The target is an NTF2 domain-containing protein from seed plants: MDPDTVAKAFVEHYYNMFDSNRAGLANLYQDASMLTFEGQKTQGSQNIVAKLTALPFHQCKHHITTVDCQPSGPAGGMLVFVSGNLQLAGEQHALKFSQMFHLMPTPQGSYYVYNDIFRLNYA

The starting antibody Fv, numbered sequentially along each chain (H: heavy, L: light; unprefixed residues are the target's): VH: QVQLQQSGADLVRPGASVKLSCTASGFLLFLDAIHWVKQRPEQGLEWIGRITPFADTEKYAPKFQDKATLTADTSSNTAYLQLSSLTSEDTAVYYCGRFLQNSSWGQGTTLTVSS VL: DIVMTQSQKLMSTSVGDRVSITCKASQIVDDYLAWYQQKPGQSPKPLIYLASKRYTGVPDRFTGSGSGTDFTLTINNVQSDDLADYFCLQERTTPVTFGAGTKLELK

Computed backbone of the complex, before any changes:
Amino acid sequence: MDPDTVAKAFVEHYYNMFDSNRAGLANLYQDASMLTFEGQKTQGSQNIVAKLTALPFHQCKHHITTVDCQPSGPAGGMLVFVSGNLQLAGEQHALKFSQMFHLMPTPQGSYYVYNDIFRLNYA
Amino acid sequence: QVQLQQSGADLVRPGASVKLSCTASGFLLFLDAIHWVKQRPEQGLEWIGRITPFADTEKYAPKFQDKATLTADTSSNTAYLQLSSLTSEDTAVYYCGRFLQNSSWGQGTTLTVSS
Amino acid sequence: DIVMTQSQKLMSTSVGDRVSITCKASQIVDDYLAWYQQKPGQSPKPLIYLASKRYTGVPDRFTGSGSGTDFTLTINNVQSDDLADYFCLQERTTPVTFGAGTKLELK
């Protein structure tokens, strides 16, 4: 398995879905998943998608600058660190952001987002 | 909306090969594990195998190791089950699907092998 | 391979009744036990995962219980729409294995 190939595919899929059909992100989270968005913790796929859908990002575009990936230990997890710019419709300046995904395997070999941490970078 | 759309019913001769398809929408097949299951009326459900495209690996039940070949085309978001050297024992409904929390199943493909 | 045994092949019931369908695994599967419903001519429909958690859209009259090797699906207040085959499966390890099913019919 090539972690960098998986991480790049995941990141492309995640932000395309976020920007076009945010409710579809439910497929990437499970009951055990946790999101911390600007310090606010939310647990469970339904609650996480409700939080993301409620964000004031009605029309947005993520432009990815960097993607880093490494194994998260012997259990087959992957840490994926993303940095980039978030362009909101009607705003002149993009917002810089960082996001960390901790992907974990299921017993049947698929991956899901176990942990998710999002931060806007204010300089 | 998650959906797995399978190819239509097929009638084939003994000894031939067939390739059944399963196209995913609402999720990216490359990042998931796609399973195949055989169902016959009096014999219930049998797991054939799974494919994990991102890991480029396949796993098969021993009974199907020499019968089935699993492949995927990530550009078309489609998984395939190829069955070789067909016999009447291969007459069944074949499902593709996912297990665990994201369980979803295709509508099934009926394969009939007759002389 | 882990053998999944459903001892009841056929159960007859009436609307409003409470029905319990059992499933036994030949080895410990922790809580990786699922219950599926299947009606004639249809693909299996997921009901329960992780022994007791309902999939989205499944009515709360369906409850799963048990752990390890002994599991139960309980249907409270049976409806006519619940006429189907019900089977368990373990998804802890491969090969994924299925019970032979329990057919629920209305009398």

All structures and binding effects here are computed, and none has been measured.

The first round swaps H:Leu31 to Ile, H:Asp32 to Gln and L:Glu91 to Leu. The leucine rests against Phe10 and His13, the aspartate grazes Asn27 and Ser110, and the glutamate's backbone hydrogen-bonds to Gln108. The variant ranks worse than the start, which remains the incumbent. It has no reliable pose, so contacts cannot explain the loss.

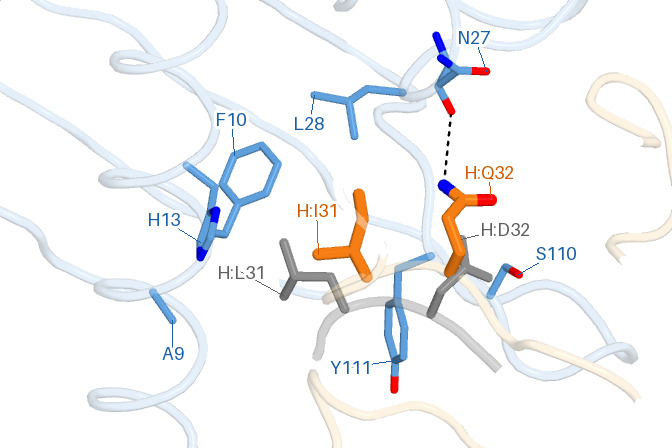
H:Leu31 to Ile and H:Asp32 to Gln near Phe10, His13 and Asn27, with old side chains gray, new ones orange and target residues blue. Here and below, any dashes link polar atoms that lie close in one sampled model; a bond that most other predictions lack is treated as absent in the text.

Next come H:Ala33 to Asn, against Ser110, and L:Lys53 to Trp, at a salt bridge with Asp31. Predicted affinity falls, and the placement is uncertain. Tryptophan cannot supply the positive charge, and asparagine may crowd the target's strand.

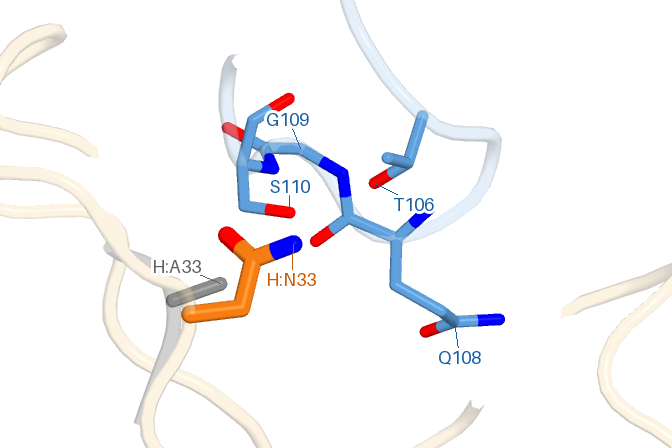
H:Ala33 to Asn near Gly109 and Ser110, overlaid on the incumbent's pose.

Round three changes H:Leu100 to Pro, L:Arg92 to Asn and L:Thr93 to Tyr. The leucine contacts Thr106 and Gln108, while the light-chain pair only skims the Gln108 loop. These swaps are predicted to destabilize the complex. No dependable structure emerges, though proline could plausibly distort CDR-H3.

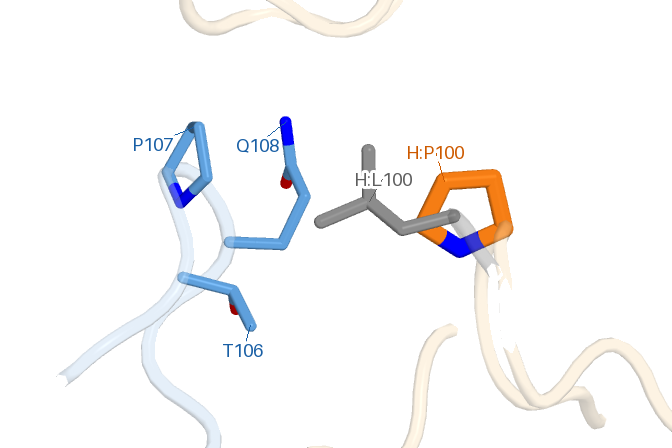
H:Leu100 to Pro near Thr106 and Gln108, overlaid on the incumbent's pose.

In CDR-H1, round four tries H:Ala33 to Leu and H:His35 to Thr, where the old residues meet Ser110 and Gln108 respectively. The pair ranks worse, with its geometry unresolved. Leucine may be too bulky, or threonine too short to reach Gln108.

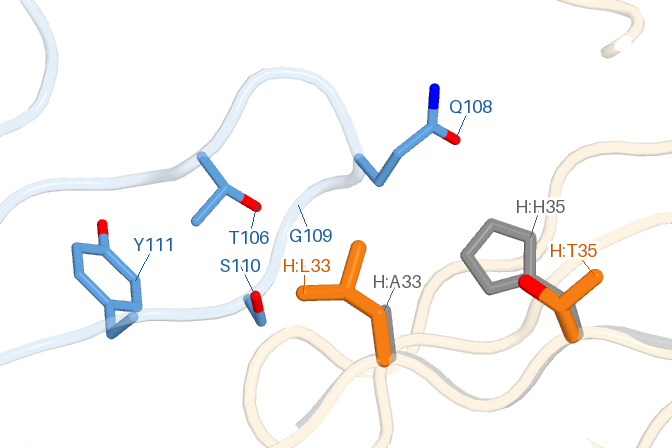
H:Ala33 to Leu and H:His35 to Thr near Gln108 and Ser110, overlaid on the incumbent's pose.

Round five swaps H:Phe54 to Leu, L:Tyr32 to Phe and L:Glu91 to Gln. The phenylalanine lies against Met1, Gly109 and Tyr111, the tyrosine against Pro107, and the glutamate by Gln108. Together they are expected to reduce affinity. Without a trustworthy pose, the cause stays open.

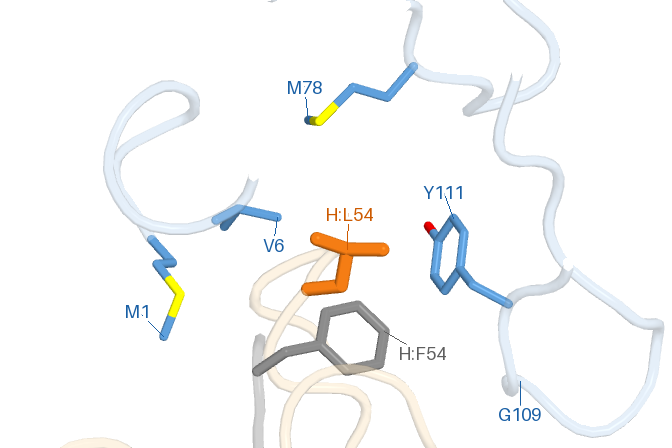
H:Phe54 to Leu near Met1, Val6 and Tyr111.

Round six combines H:Leu28 to Val, H:Ala33 to Leu and L:Lys53 to Leu, at contacts with His13, Ser110 and Asp31 respectively. Predicted affinity falls, and the binding mode is unclear. Added bulk at H:33 and lost charge at L:53 are again suspects.

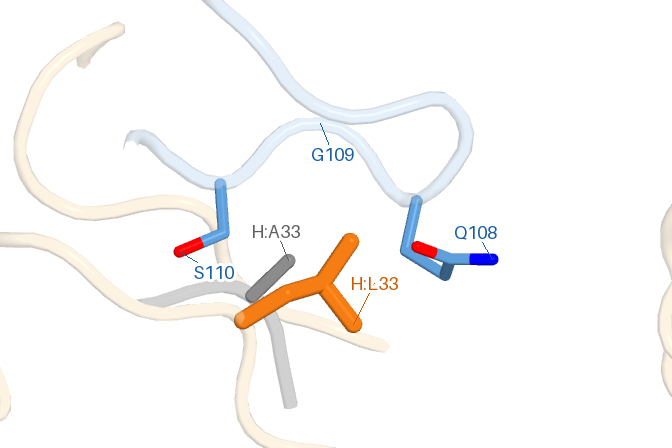
H:Ala33 to Leu near Gln108, Gly109 and Ser110.

The seventh round makes H:Asp32 to Glu, H:Arg50 to Asn and L:Lys53 to Tyr. The aspartate's contacts are faint, but the arginine hydrogen-bonds to the Gln108 backbone and the lysine pairs with Asp31. This design ranks worse. It cannot be placed with confidence, perhaps because both long, basic side chains go at once.

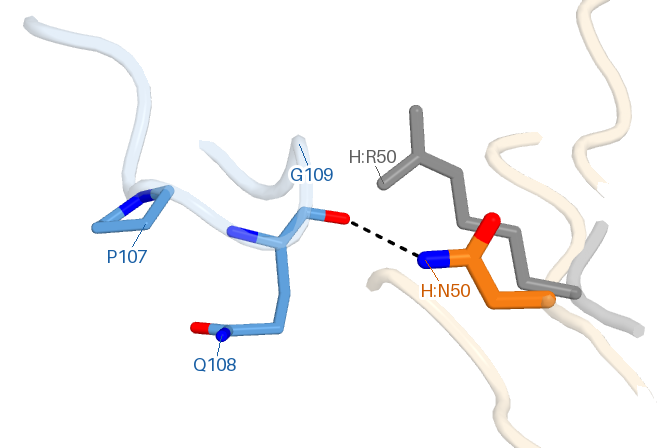
H:Arg50 to Asn near Pro107, Gln108 and Gly109.

Round eight pairs H:Leu31 to Ile, beside Phe10 and His13, with H:Phe54 to Leu, beside Met1, Gly109 and Tyr111. Predicted affinity rises, making this the incumbent. H:Ile31 nestles among Phe10, Leu28 and Tyr111, forming a backbone-to-backbone hydrogen bond with the last, while H:Leu54 meets Val6 and Tyr111. H:Ala33 and H:His35 gain hydrogen bonds to Ser110 and Gln108, although L:Tyr49 loses its bond to Asp31. The reshaped hydrophobic side chains probably let CDR-H1 settle along the target's strand. Both appeared in losing rounds, so a failed combination need not condemn each member.

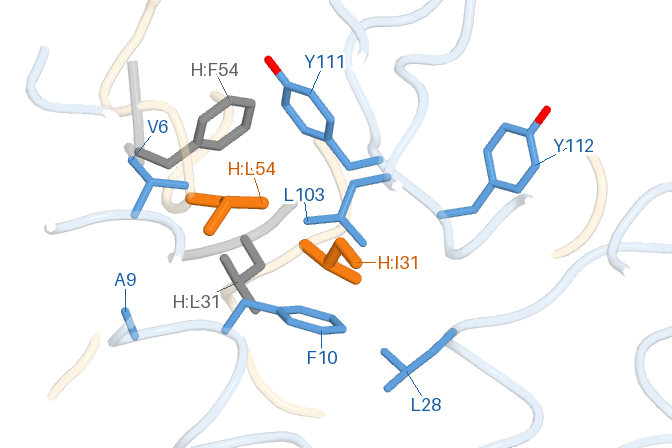
H:Leu31 to Ile and H:Phe54 to Leu near Val6, Phe10, Leu28 and Tyr111.

Round nine swaps H:Leu100 to Gly, against Thr106 and Gln108, and L:Lys53 to Arg, at the Asp31 salt bridge. The result ranks far better and takes over. The new residues only brush Gln108 and Asp31 respectively, but H:Gln101 and L:Tyr49 now hydrogen-bond to Asp31. Glycine may free CDR-H3 to adjust while arginine preserves the charge, though their contributions cannot be separated.

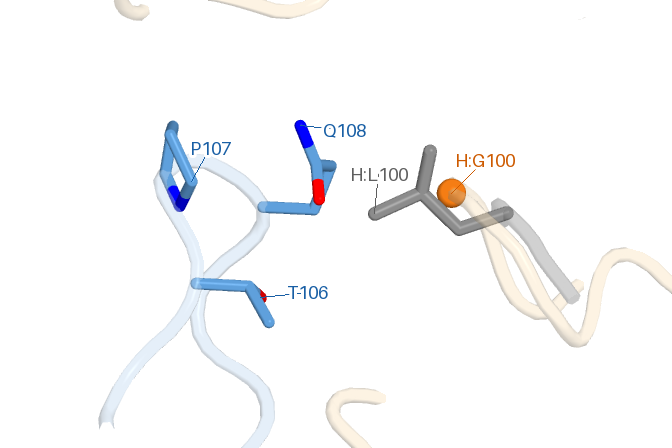
H:Leu100 to Gly near Thr106, Pro107 and Gln108.

Round ten tries H:Ala33 to Asp and H:Thr52 to Tyr. The alanine adjoins Gly109 and bonds through its backbone to Ser110; the threonine hydrogen-bonds to the Gly109 backbone and touches Tyr111. Predicted affinity falls sharply, leaving no credible pose. A charge and a large ring probably fit poorly so close to the strand.

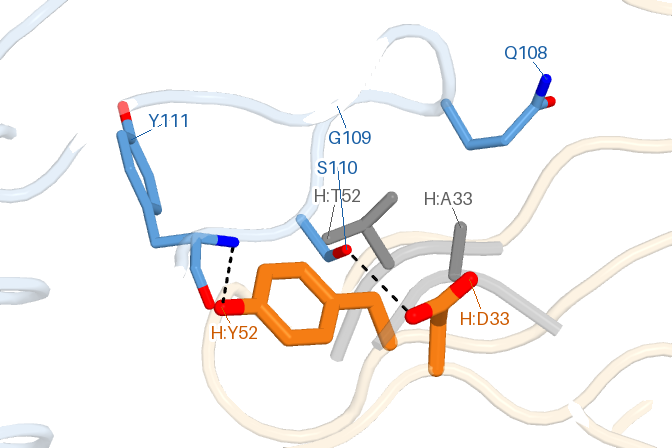
H:Ala33 to Asp and H:Thr52 to Tyr near Gly109, Ser110 and Tyr111.

Then come H:Arg50 to Ser, H:Leu54 to Glu and H:Gly100 to Ser. The arginine bonds to the Pro107 and Gln108 backbones, the leucine sits among Val6, Phe10 and Tyr111, and the glycine skims Gln108. The trio is predicted to destabilize the complex greatly. The arrangement is uncertain, but burying a carboxylate in that hydrophobic patch would likely be costly.

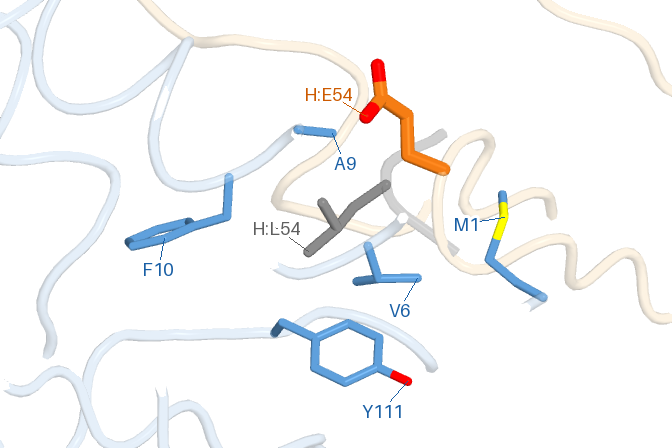
H:Leu54 to Glu near Val6, Phe10 and Tyr111, overlaid on the incumbent's pose.

Round twelve changes H:Ala33 to Gln, next to Gly109 and Ser110, and H:Asp56 to Val, which replaces a residue with no lasting target contact. The variant ranks far worse and finds no convincing pose. Crowding at H:33 would fit every substitution tried there, although none was tested alone.

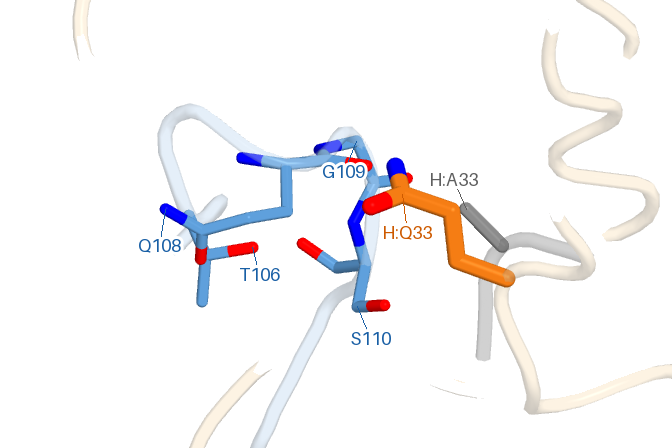
H:Ala33 to Gln near Gly109 and Ser110, overlaid on the incumbent's pose.

Round thirteen swaps H:Leu28 to Tyr, H:Arg50 to Tyr and H:Gln101 to Tyr. The leucine contacts His13 and Met17, the arginine engages Pro107 through Gly109, and the glutamine lies along Gln30 and hydrogen-bonds to Asp31. The set is expected to enhance affinity and becomes the incumbent. H:Tyr28 and H:Tyr101 keep their predecessors' contacts, while H:Tyr50 covers Gly109 without the arginine's hydrogen bonds. L:Tyr49 again lets go of Asp31. Broader aromatic packing may outweigh those losses.

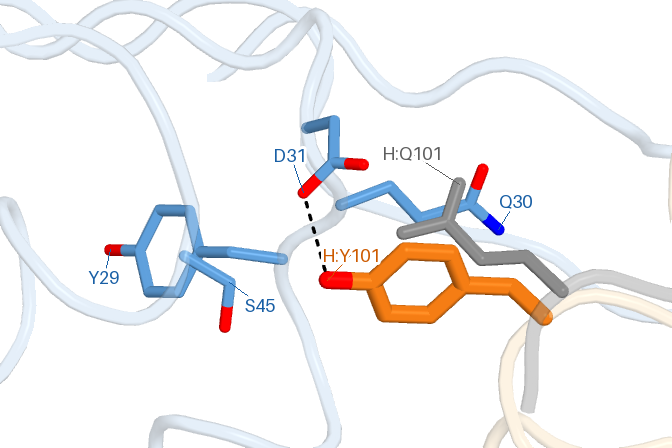
H:Gln101 to Tyr near Gln30 and Asp31.

Round fourteen makes H:Phe30 to Leu, H:Thr52 to Ser and L:Tyr32 to Asp. The phenylalanine spans Ala9, Phe10 and His13, the threonine meets Gly109 and Tyr111, and the tyrosine leans on Pro107. Predicted affinity falls. H:Leu30 retains only His13, H:Ser52 keeps the Gly109 hydrogen bond but loses Tyr111, and L:Asp32 makes no stable contact. H:Tyr50 picks up Gln108, but H:Leu54 loses Phe10. Smaller side chains apparently leave hydrophobic surface uncovered.

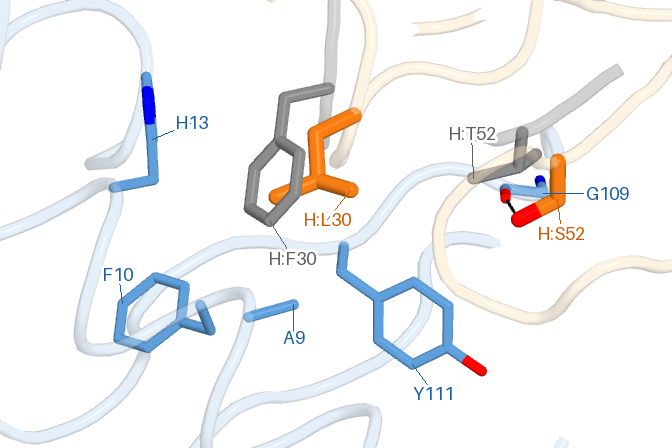
H:Phe30 to Leu and H:Thr52 to Ser near Phe10, His13, Gly109 and Tyr111.

The best design comes from round thirteen, carries the swaps of rounds eight and nine too, and ranks far better than the start: VH: QVQLQQSGADLVRPGASVKLSCTASGFYLFIDAIHWVKQRPEQGLEWIGYITPLADTEKYAPKFQDKATLTADTSSNTAYLQLSSLTSEDTAVYYCGRFGYNSSWGQGTTLTVSS VL: DIVMTQSQKLMSTSVGDRVSITCKASQIVDDYLAWYQQKPGQSPKPLIYLASRRYTGVPDRFTGSGSGTDFTLTINNVQSDDLADYFCLQERTTPVTFGAGTKLELK

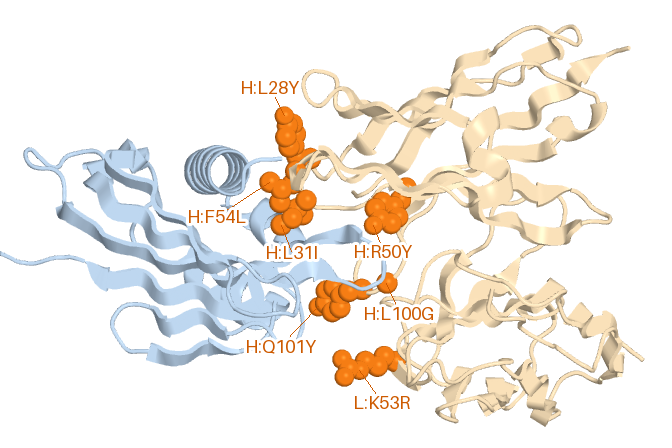
The final complex, with the target pale blue, the binder pale orange and changed side chains as orange spheres.

Against this target, the predictions favor hydrophobic cover from Val6 to Met17 and around Tyr111: aromatics at H:28 and H:30, and aliphatic side chains at H:31 and H:54. Along Gln108 to Tyr111 they favor a close fit rich in backbone hydrogen bonds, involving H:Ile31, a small H:Ala33, H:His35, H:Thr52 and L:Glu91. Tyrosines at H:50 and L:32 cover Gly109 and Pro107, with glycine at H:100 nearby.

On the polar side, Asp31 is served by a hydrogen bond from H:Tyr101 and by a positive charge at L:53, where arginine forms a salt bridge in the final model. Asn27 hydrogen-bonds to H:Asp32, H:Arg98 and H:Asn102. Though always tested in combination, the changes the predictions disfavor include enlarging H:33, neutralizing L:53, charging H:54, putting short polar residues at H:50, and trimming the side chains that cover Phe10 and Pro107.